The target is a carrier domain-containing protein from Dictyobacter.

Target sequence: MDRAQVYTQLKDYFTYRVLDGIDEEIDEYTPLLDWGFINSLEIAHLVAFIHETYGLDVPPDKMVPAVFQNLHTITNMVMEISPLTV

Starting nanobody, numbered sequentially along the chain: QVQLVESGGGVVQPGRSLRLSCAASGSSFTLLAMGWYRQAPGKQRELVASIQVETGATNYADSVKGRFTISRDNSKNTMYLQMNSLKPEDTAVYYCYAAVSFLNSLGRLKYRVYWGQGTQVTVSS

Predicted structure:
Amino acid sequence: MDRAQVYTQLKDYFTYRVLDGIDEEIDEYTPLLDWGFINSLEIAHLVAFIHETYGLDVPPDKMVPAVFQNLHTITNMVMEISPLTV
Amino acid sequence: QVQLVESGGGVVQPGRSLRLSCAASGSSFTLLAMGWYRQAPGKQRELVASIQVETGATNYADSVKGRFTISRDNSKNTMYLQMNSLKPEDTAVYYCYAAVSFLNSLGRLKYRVYWGQGTQVTVSS
């Protein structure tokens, strides 16, 4: 699993499924949660997307606001819970 | 368009309090969140506090937790930052922001953030 590919897939998810077309001002560090661009319902949908796409379950200790703040932290969490590839 | 007007900054001694306010005006938008960033000379702009409109959920920088409180009044378009126990390291220009959604001329939902002009807070003896 490639971090750049995961980032791109997550960005596409937010762009097309969550925000119904966004201004091109979203970047990796846009504070999606603090700015209200996503809410707790969108987080639940994102967790389901991660399961469906990667076969991963987000553990309870990762279900905190700091992890879902922006695409950078969400991508890092997905990579962190993934099995290592050697 | 959205316009933001900050007020309440100034010069105070350490240990004292200030209350900043930020009023948002404009039409044809939905307010999603408001909050404050600050920027000290030679440093990057950093989050101080935010509040989400729909839920009332707040977030604070670790350096201000327990000392600063963000709130909105029930009129929905003015927010406040109560800053207690001020320290010299709180010295900065404080910028309010408003994150909004709106429908463009094609009926598509767009998202945007607006910034105030900034208000100086100086904490010194």

Every statement about binding here rests on computed assessments of predicted structures, with nothing measured.

The first design makes the replacement R108K in the binder's CDR3, where the arginine only grazes target D20. The change is predicted to be neutral, and the starting nanobody remains the running best. Lysine has the same marginal contact, so exchanging positive side chains at this edge probably matters little.

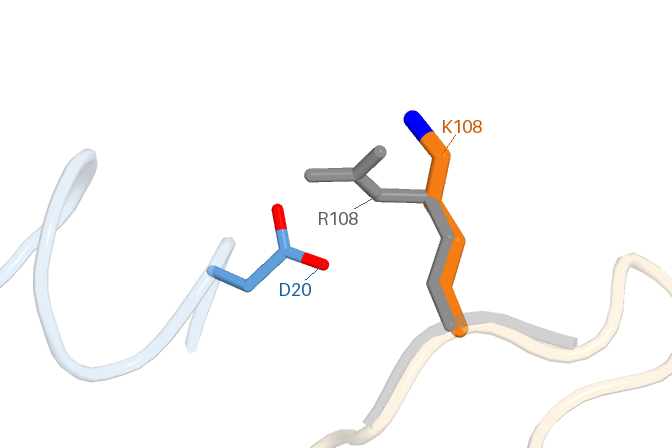
R108K near target D20, with the old binder laid onto the new pose; the old side chain is gray, the new one orange and the target blue. Dashes in these pictures mark polar contacts in a single prediction; the description keeps to bonds found in a majority of the models.

L32R+N59Q changes CDR1 and CDR2. Binder L32 rests against target G36 and F37, while binder N59 hydrogen-bonds to target D34. The pair is disfavored by the calculation and is dropped. The model cannot place this variant reliably, leaving no new contacts to read. A charge beside the target's F37 ring could be costly, but neither replacement is tested alone.

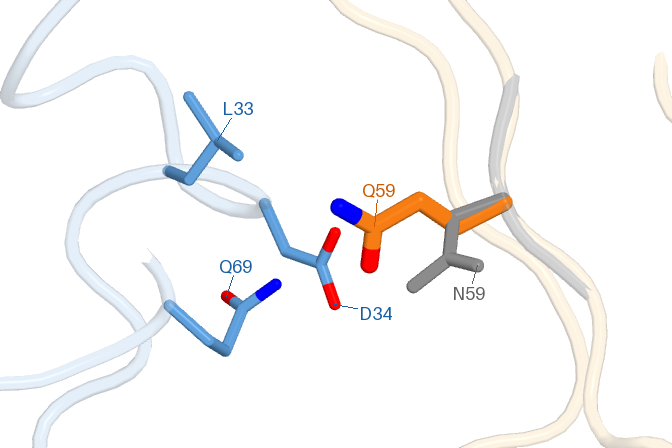
N59Q laid onto the earlier design's pose, with target L33, D34 and Q69.

K110H replaces a CDR3 lysine that lightly brushes target G21 and D23. Predicted affinity is about the same, so lysine stays. The histidine lies against both residues, hydrogen-bonding to D23 and the backbone of G21. These additions bring no evident gain, perhaps because exposed polar groups are served about as well by water.

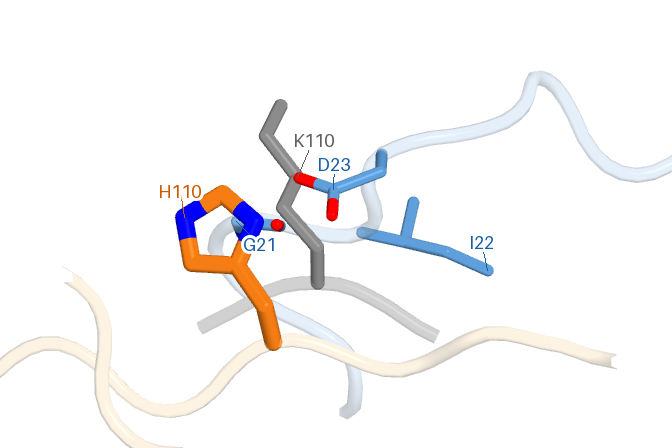
K110H beside target G21, I22 and D23.

In S50H+R112K, the binder's CDR2 serine starts against target D34, and its CDR3 arginine forms a salt bridge with target D23. This design is more likely to bind, by the model, and becomes the running best. The pose shifts: H50 still meets D34, while K112 only skims target E24 and F37. Binder Q52 gains a hydrogen bond to the D34 backbone, binder F102 and N104 reach target D20, and binder N59 lets go of D34. The benefit may come from this overall reseating.

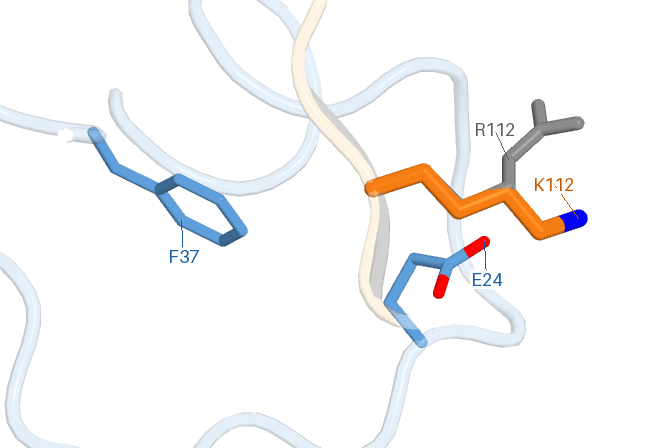
R112K with target E24 and F37, the old binder laid onto the new pose.

H50S restores the binder's serine in place of the histidine lying against target D34. Predicted affinity is lower, and H50 is retained. Serine scarcely reaches D34 and the pose moves again. Binder N59 regains its hydrogen bond, but binder Q52 and Y97 lose theirs to target D34 and W35, and binder F102 leaves target D20. This isolates a contribution from histidine, whose ring may help set the binding orientation.

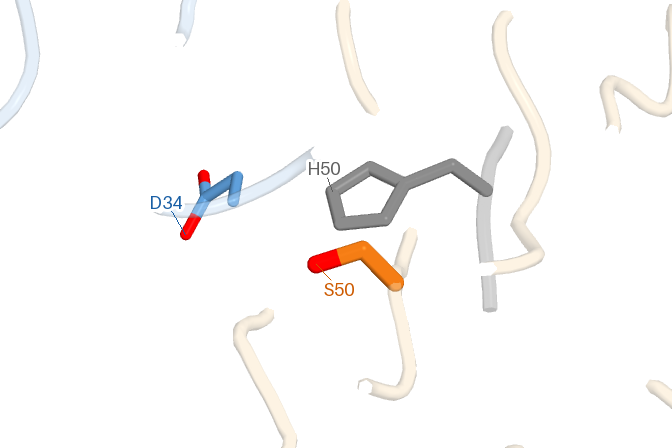
H50S next to target D34.

N104H+Y111Q alters the binder's CDR3. N104 hydrogen-bonds to target D20. Y111 pairs its backbone with that of target V18, sits against target V18, F37 and E42, and hydrogen-bonds to target N39 and E42. The combination is predicted to be strongly deleterious and is discarded. No dependable pose emerges. Losing the tyrosine's network is a plausible cause, though the histidine may contribute.

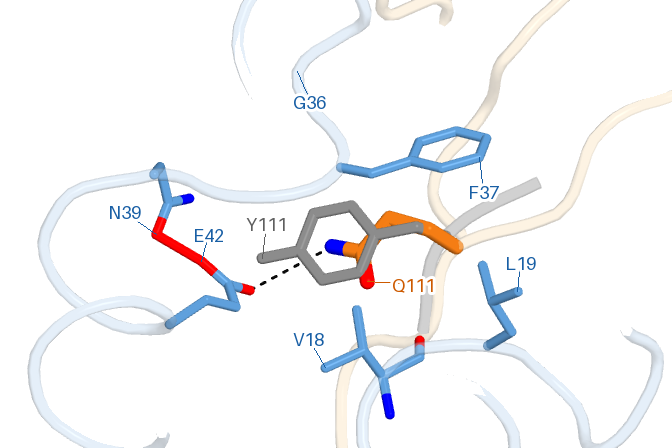
Y111Q among target V18, L19, G36, F37, N39 and E42.

H50P+L109M replaces the binder histidine next to target D34 and a CDR3 leucine in faint contact with target V18 and L41. The calculation disfavors it relative to the running best. Proline still touches D34, and methionine only brushes target L19 and D20. In the shifted pose, binder L47 gains contact with target P31 and D34, but binder Q52 and Y97 lose hydrogen bonds and binder A99 leaves target F37. Proline may be unable to support the orientation that histidine allows.

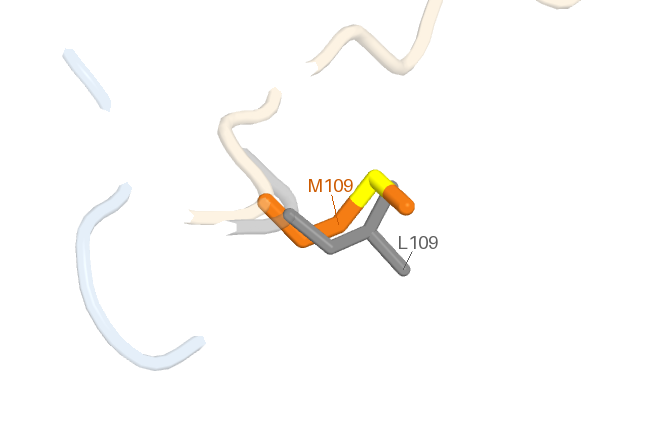
L109M, with the old binder laid onto the new pose and no target residue near enough to draw.

K110L removes a binder lysine that now hydrogen-bonds to the backbones of target Y16 and R17 and lies along target L19 and D20. Predicted affinity is much lower, so K110 stays. The model finds no trustworthy placement for the variant. Y16 and R17 sit near the end of a helix, where free carbonyls welcome a positive hydrogen-bond donor, and leucine presumably offers nothing to make up for that.

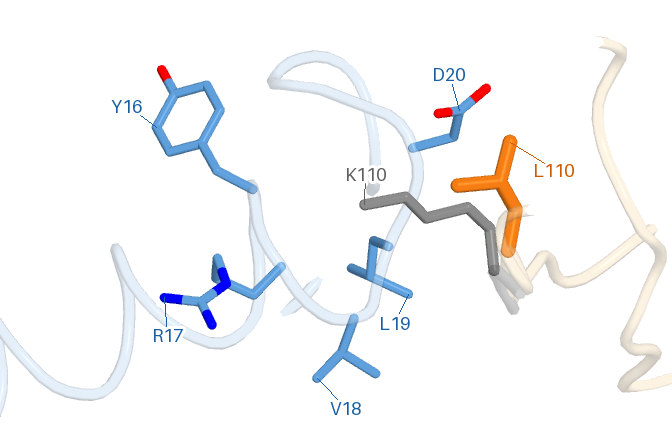
K110L laid onto the earlier design's pose, with target Y16 through D20.

F102Y+L109E adds a hydroxyl to the binder ring resting on target D20 and puts an acid where leucine grazes target V18 and L41. It is computed to be unfavorable and is not kept. Y102 hydrogen-bonds to D20, but E109 finds no lasting partner, and binder W115 parts from target W35 as binder V113 meets target E25. Extra negative charge near an acidic surface may outweigh the new bond.

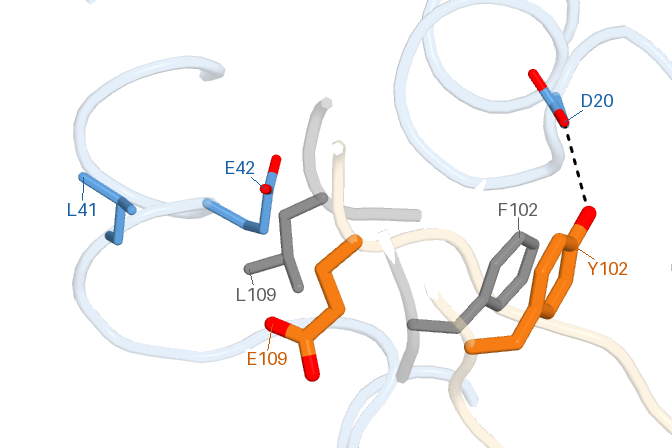
F102Y+L109E with target D20, L41 and E42.

Y111N changes only the binder tyrosine that engages target V18, F37, N39 and E42. By the model, this design is far less likely to bind than the running best. Its pose is too uncertain to interpret. Asparagine is probably too short to cover V18 and F37, and the result shows that a replacement at this position can cause a large predicted loss by itself.

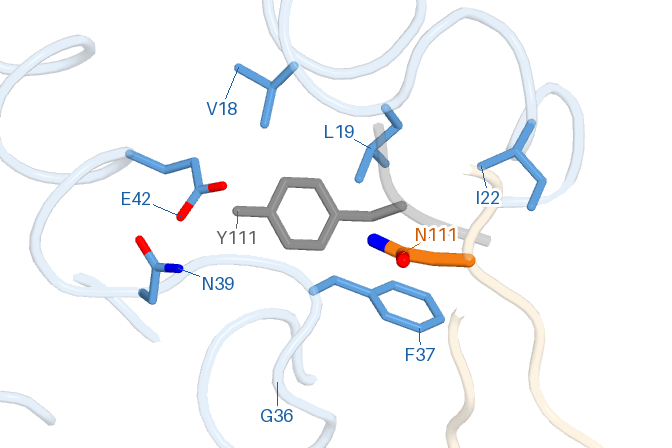
Y111N amid target residues including V18, F37, N39 and E42.

K110T+Y111R replaces that same tyrosine along with the binder lysine bonded to the target's Y16 and R17 backbones. The pair is predicted to be deleterious and is set aside. T110 merely skims target I22. R111, however, lies on target F37, hydrogen-bonds to the V18 and F37 backbones and forms a salt bridge with target E42. A long positive side chain thus seems to fit at 111, and the cost may lie in losing K110's bonds, along with contacts from binder Q52, Y97 and F102.

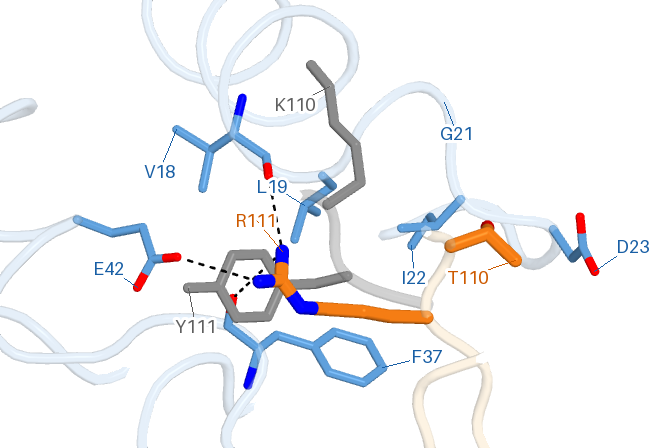
K110T+Y111R with target residues including V18, I22, F37 and E42.

H50S+Q52M changes the CDR2 residues facing target D34, which H50 touches and whose backbone accepts a hydrogen bond from Q52. Predicted affinity is essentially unchanged, and the running best stands. Serine hardly reaches D34, but methionine settles against it. The pose shifts, binder Y37 bonds to target W35, and binder N59 and Y97 bond to D34, while contacts with target D20 are lost. Since H50S alone is disfavored, M52 appears to compensate.

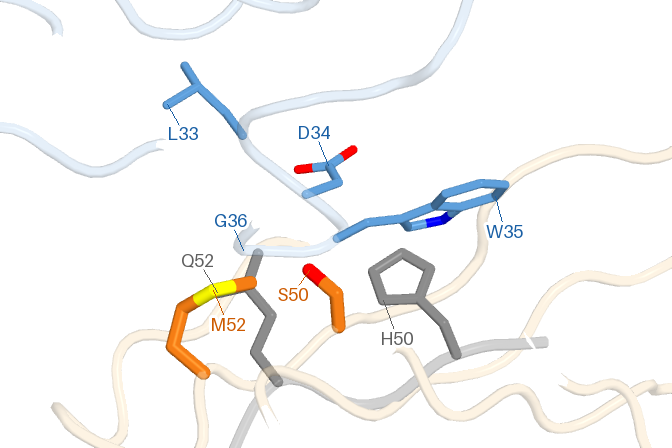
H50S+Q52M beside target L33, D34, W35 and G36.

Y97V shrinks a residue at the base of CDR3, where tyrosine both touches and hydrogen-bonds to target W35. The calculation favors it, and it joins the running best. Valine keeps the nonpolar contact, while the binder's framework engages: L47 meets target P31 and W35, and R45 forms a salt bridge with target D27. The smaller side chain probably lets this face sit closer, which seems worth the hydrogen bonds lost here and at binder Q52 and Y111.

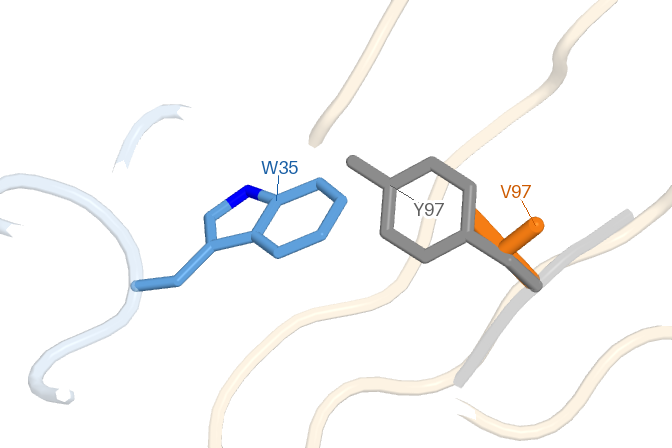
Y97V at target W35, the old binder laid onto the new pose.

Y111K replaces the binder tyrosine, which now pairs backbones with target V18 and leans on V18 and F37. Predicted affinity falls, leaving the running best unchanged. Lysine keeps contact with F37 and bonds to the target's G36 backbone, but no longer holds V18. Binder N104 also loses target D20, and the R45 salt bridge disappears. The loop may have loosened without its V18 anchor.

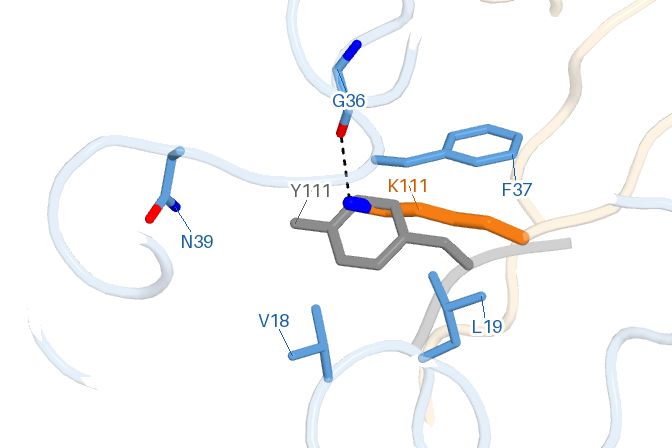
Y111K with target V18, L19, G36, F37 and N39.

Y111K+K112R replaces the same tyrosine on target V18 and F37, together with the neighboring binder lysine, now salt-bridged to target E25. The pair is predicted to be beneficial, and both replacements are carried forward. K111 bonds to the target's G36 backbone while preserving the V18 backbone pairing and the contacts with V18 and F37. R112 keeps the salt bridge and also lies against target I22. Arginine is the only difference from the preceding design, and its broader contact may steady the loop.

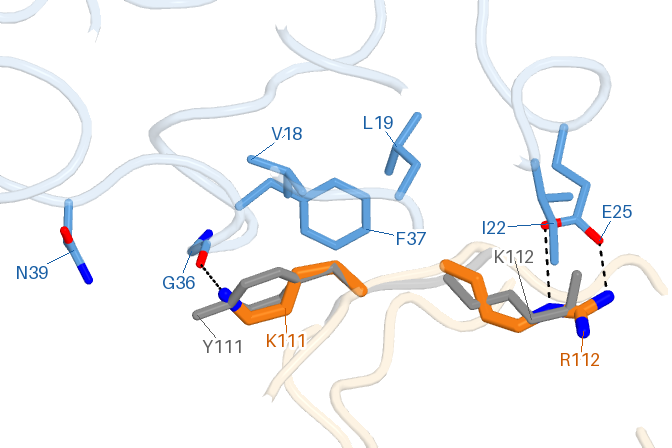
Y111K+K112R with target residues including V18, I22, E25, G36 and F37.

F102L+R112Y exchanges the binder ring on target D20 and the arginine on target I22 and E25. The design is less likely to bind, by the model, and is dropped. L102 has no persistent target contact, while Y112 touches I22 and hydrogen-bonds to D20 but gives up E25. Either the missing salt bridge or the missing ring at 102 could account for the decline.

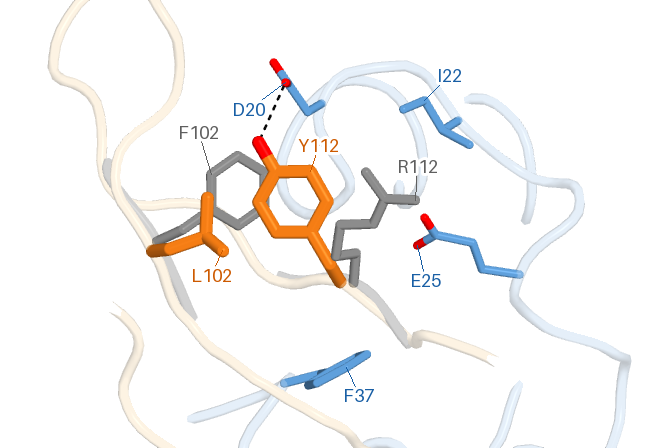
F102L+R112Y near target D20, I22, E25 and F37.

F102Q+R112N puts amides at the same binder positions, again replacing the partners of target D20, I22 and E25. This is computed to be highly unfavorable against the running best. Q102 makes no stable contact and N112 only glances off target L19, D20, I22 and F37, although binder W115 gains a hydrogen bond to E25. Asparagine has neither arginine's charge nor tyrosine's surface, which may explain the larger loss.

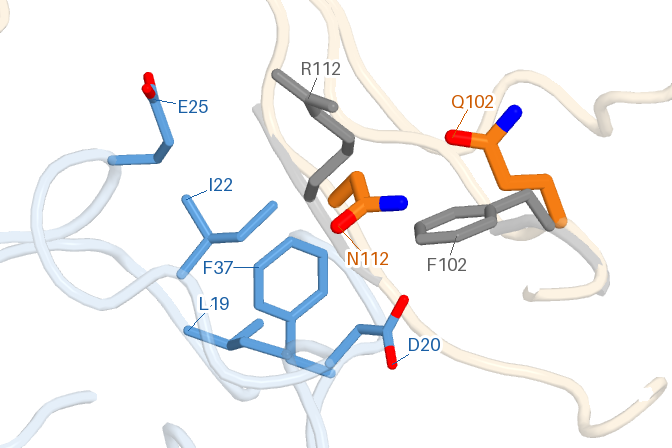
F102Q+R112N with target L19, D20, I22, E25 and F37.

Q52K+K110W replaces the binder glutamine resting on target D34 and the lysine bonded to the target's Y16 and R17 backbones. Predicted affinity is lower, and neither replacement is kept. K52 still touches D34. W110 spreads over target Y16 through D20 without the backbone hydrogen bonds, and binder N104 loses D20. Broad contact seems a poor substitute for those polar interactions, though K52 may share the responsibility.

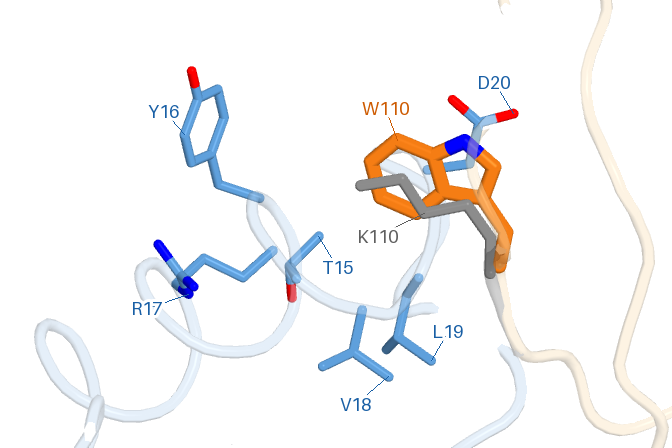
K110W alongside target T15 through D20.

The best design overall is S50H+Y97V+Y111K, with position 112 back at its original arginine. Its predicted affinity is much higher than that of the starting nanobody, and its interface is modelled with confidence.

Final sequence: QVQLVESGGGVVQPGRSLRLSCAASGSSFTLLAMGWYRQAPGKQRELVAHIQVETGATNYADSVKGRFTISRDNSKNTMYLQMNSLKPEDTAVYYCVAAVSFLNSLGRLKKRVYWGQGTQVTVSS

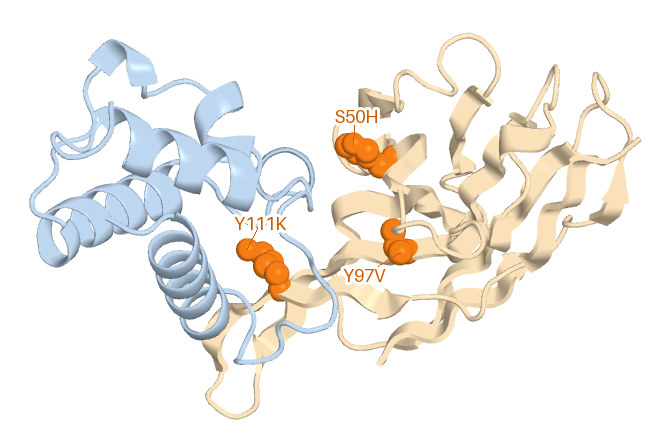
The whole final complex, with the target pale blue, the binder pale orange and side chains that differ from the start as orange spheres.

The predictions favor a binder that surrounds target W35 and F37 with a close-fitting, largely nonpolar surface, supplied here by L32, A33, L47, V97, A99 and V113. At binder position 97, compact valine is preferred to tyrosine despite the lost hydrogen bond. At 50, the calculation favors histidine, which meets target P31, D34 and W35 and hydrogen-bonds to the tryptophan; serine matches it only when accompanied by M52.

Along the target's helix end and acidic loop, the predictions favor long, positive CDR3 side chains. Binder K110 donates hydrogen bonds to the target's Y16 and R17 backbones, and binder R112 engages target I22 and E25. Binder position 111 appears to need enough reach to cover target V18 and F37 while pairing backbones with V18. Tyrosine does this, and lysine does it when arginine is its neighbor at 112. Binder F102 and N104 hold target D20, though their importance is less certain because they are only changed alongside other residues.

The calculations argue against short amides at binder position 111 and leucine at 110 and, less directly, against tryptophan at 110, uncharged residues at 112 and an acid at 109. Added hydrogen bonds do not by themselves raise predicted affinity, and a replacement is best judged together with its neighbors and the pose they produce.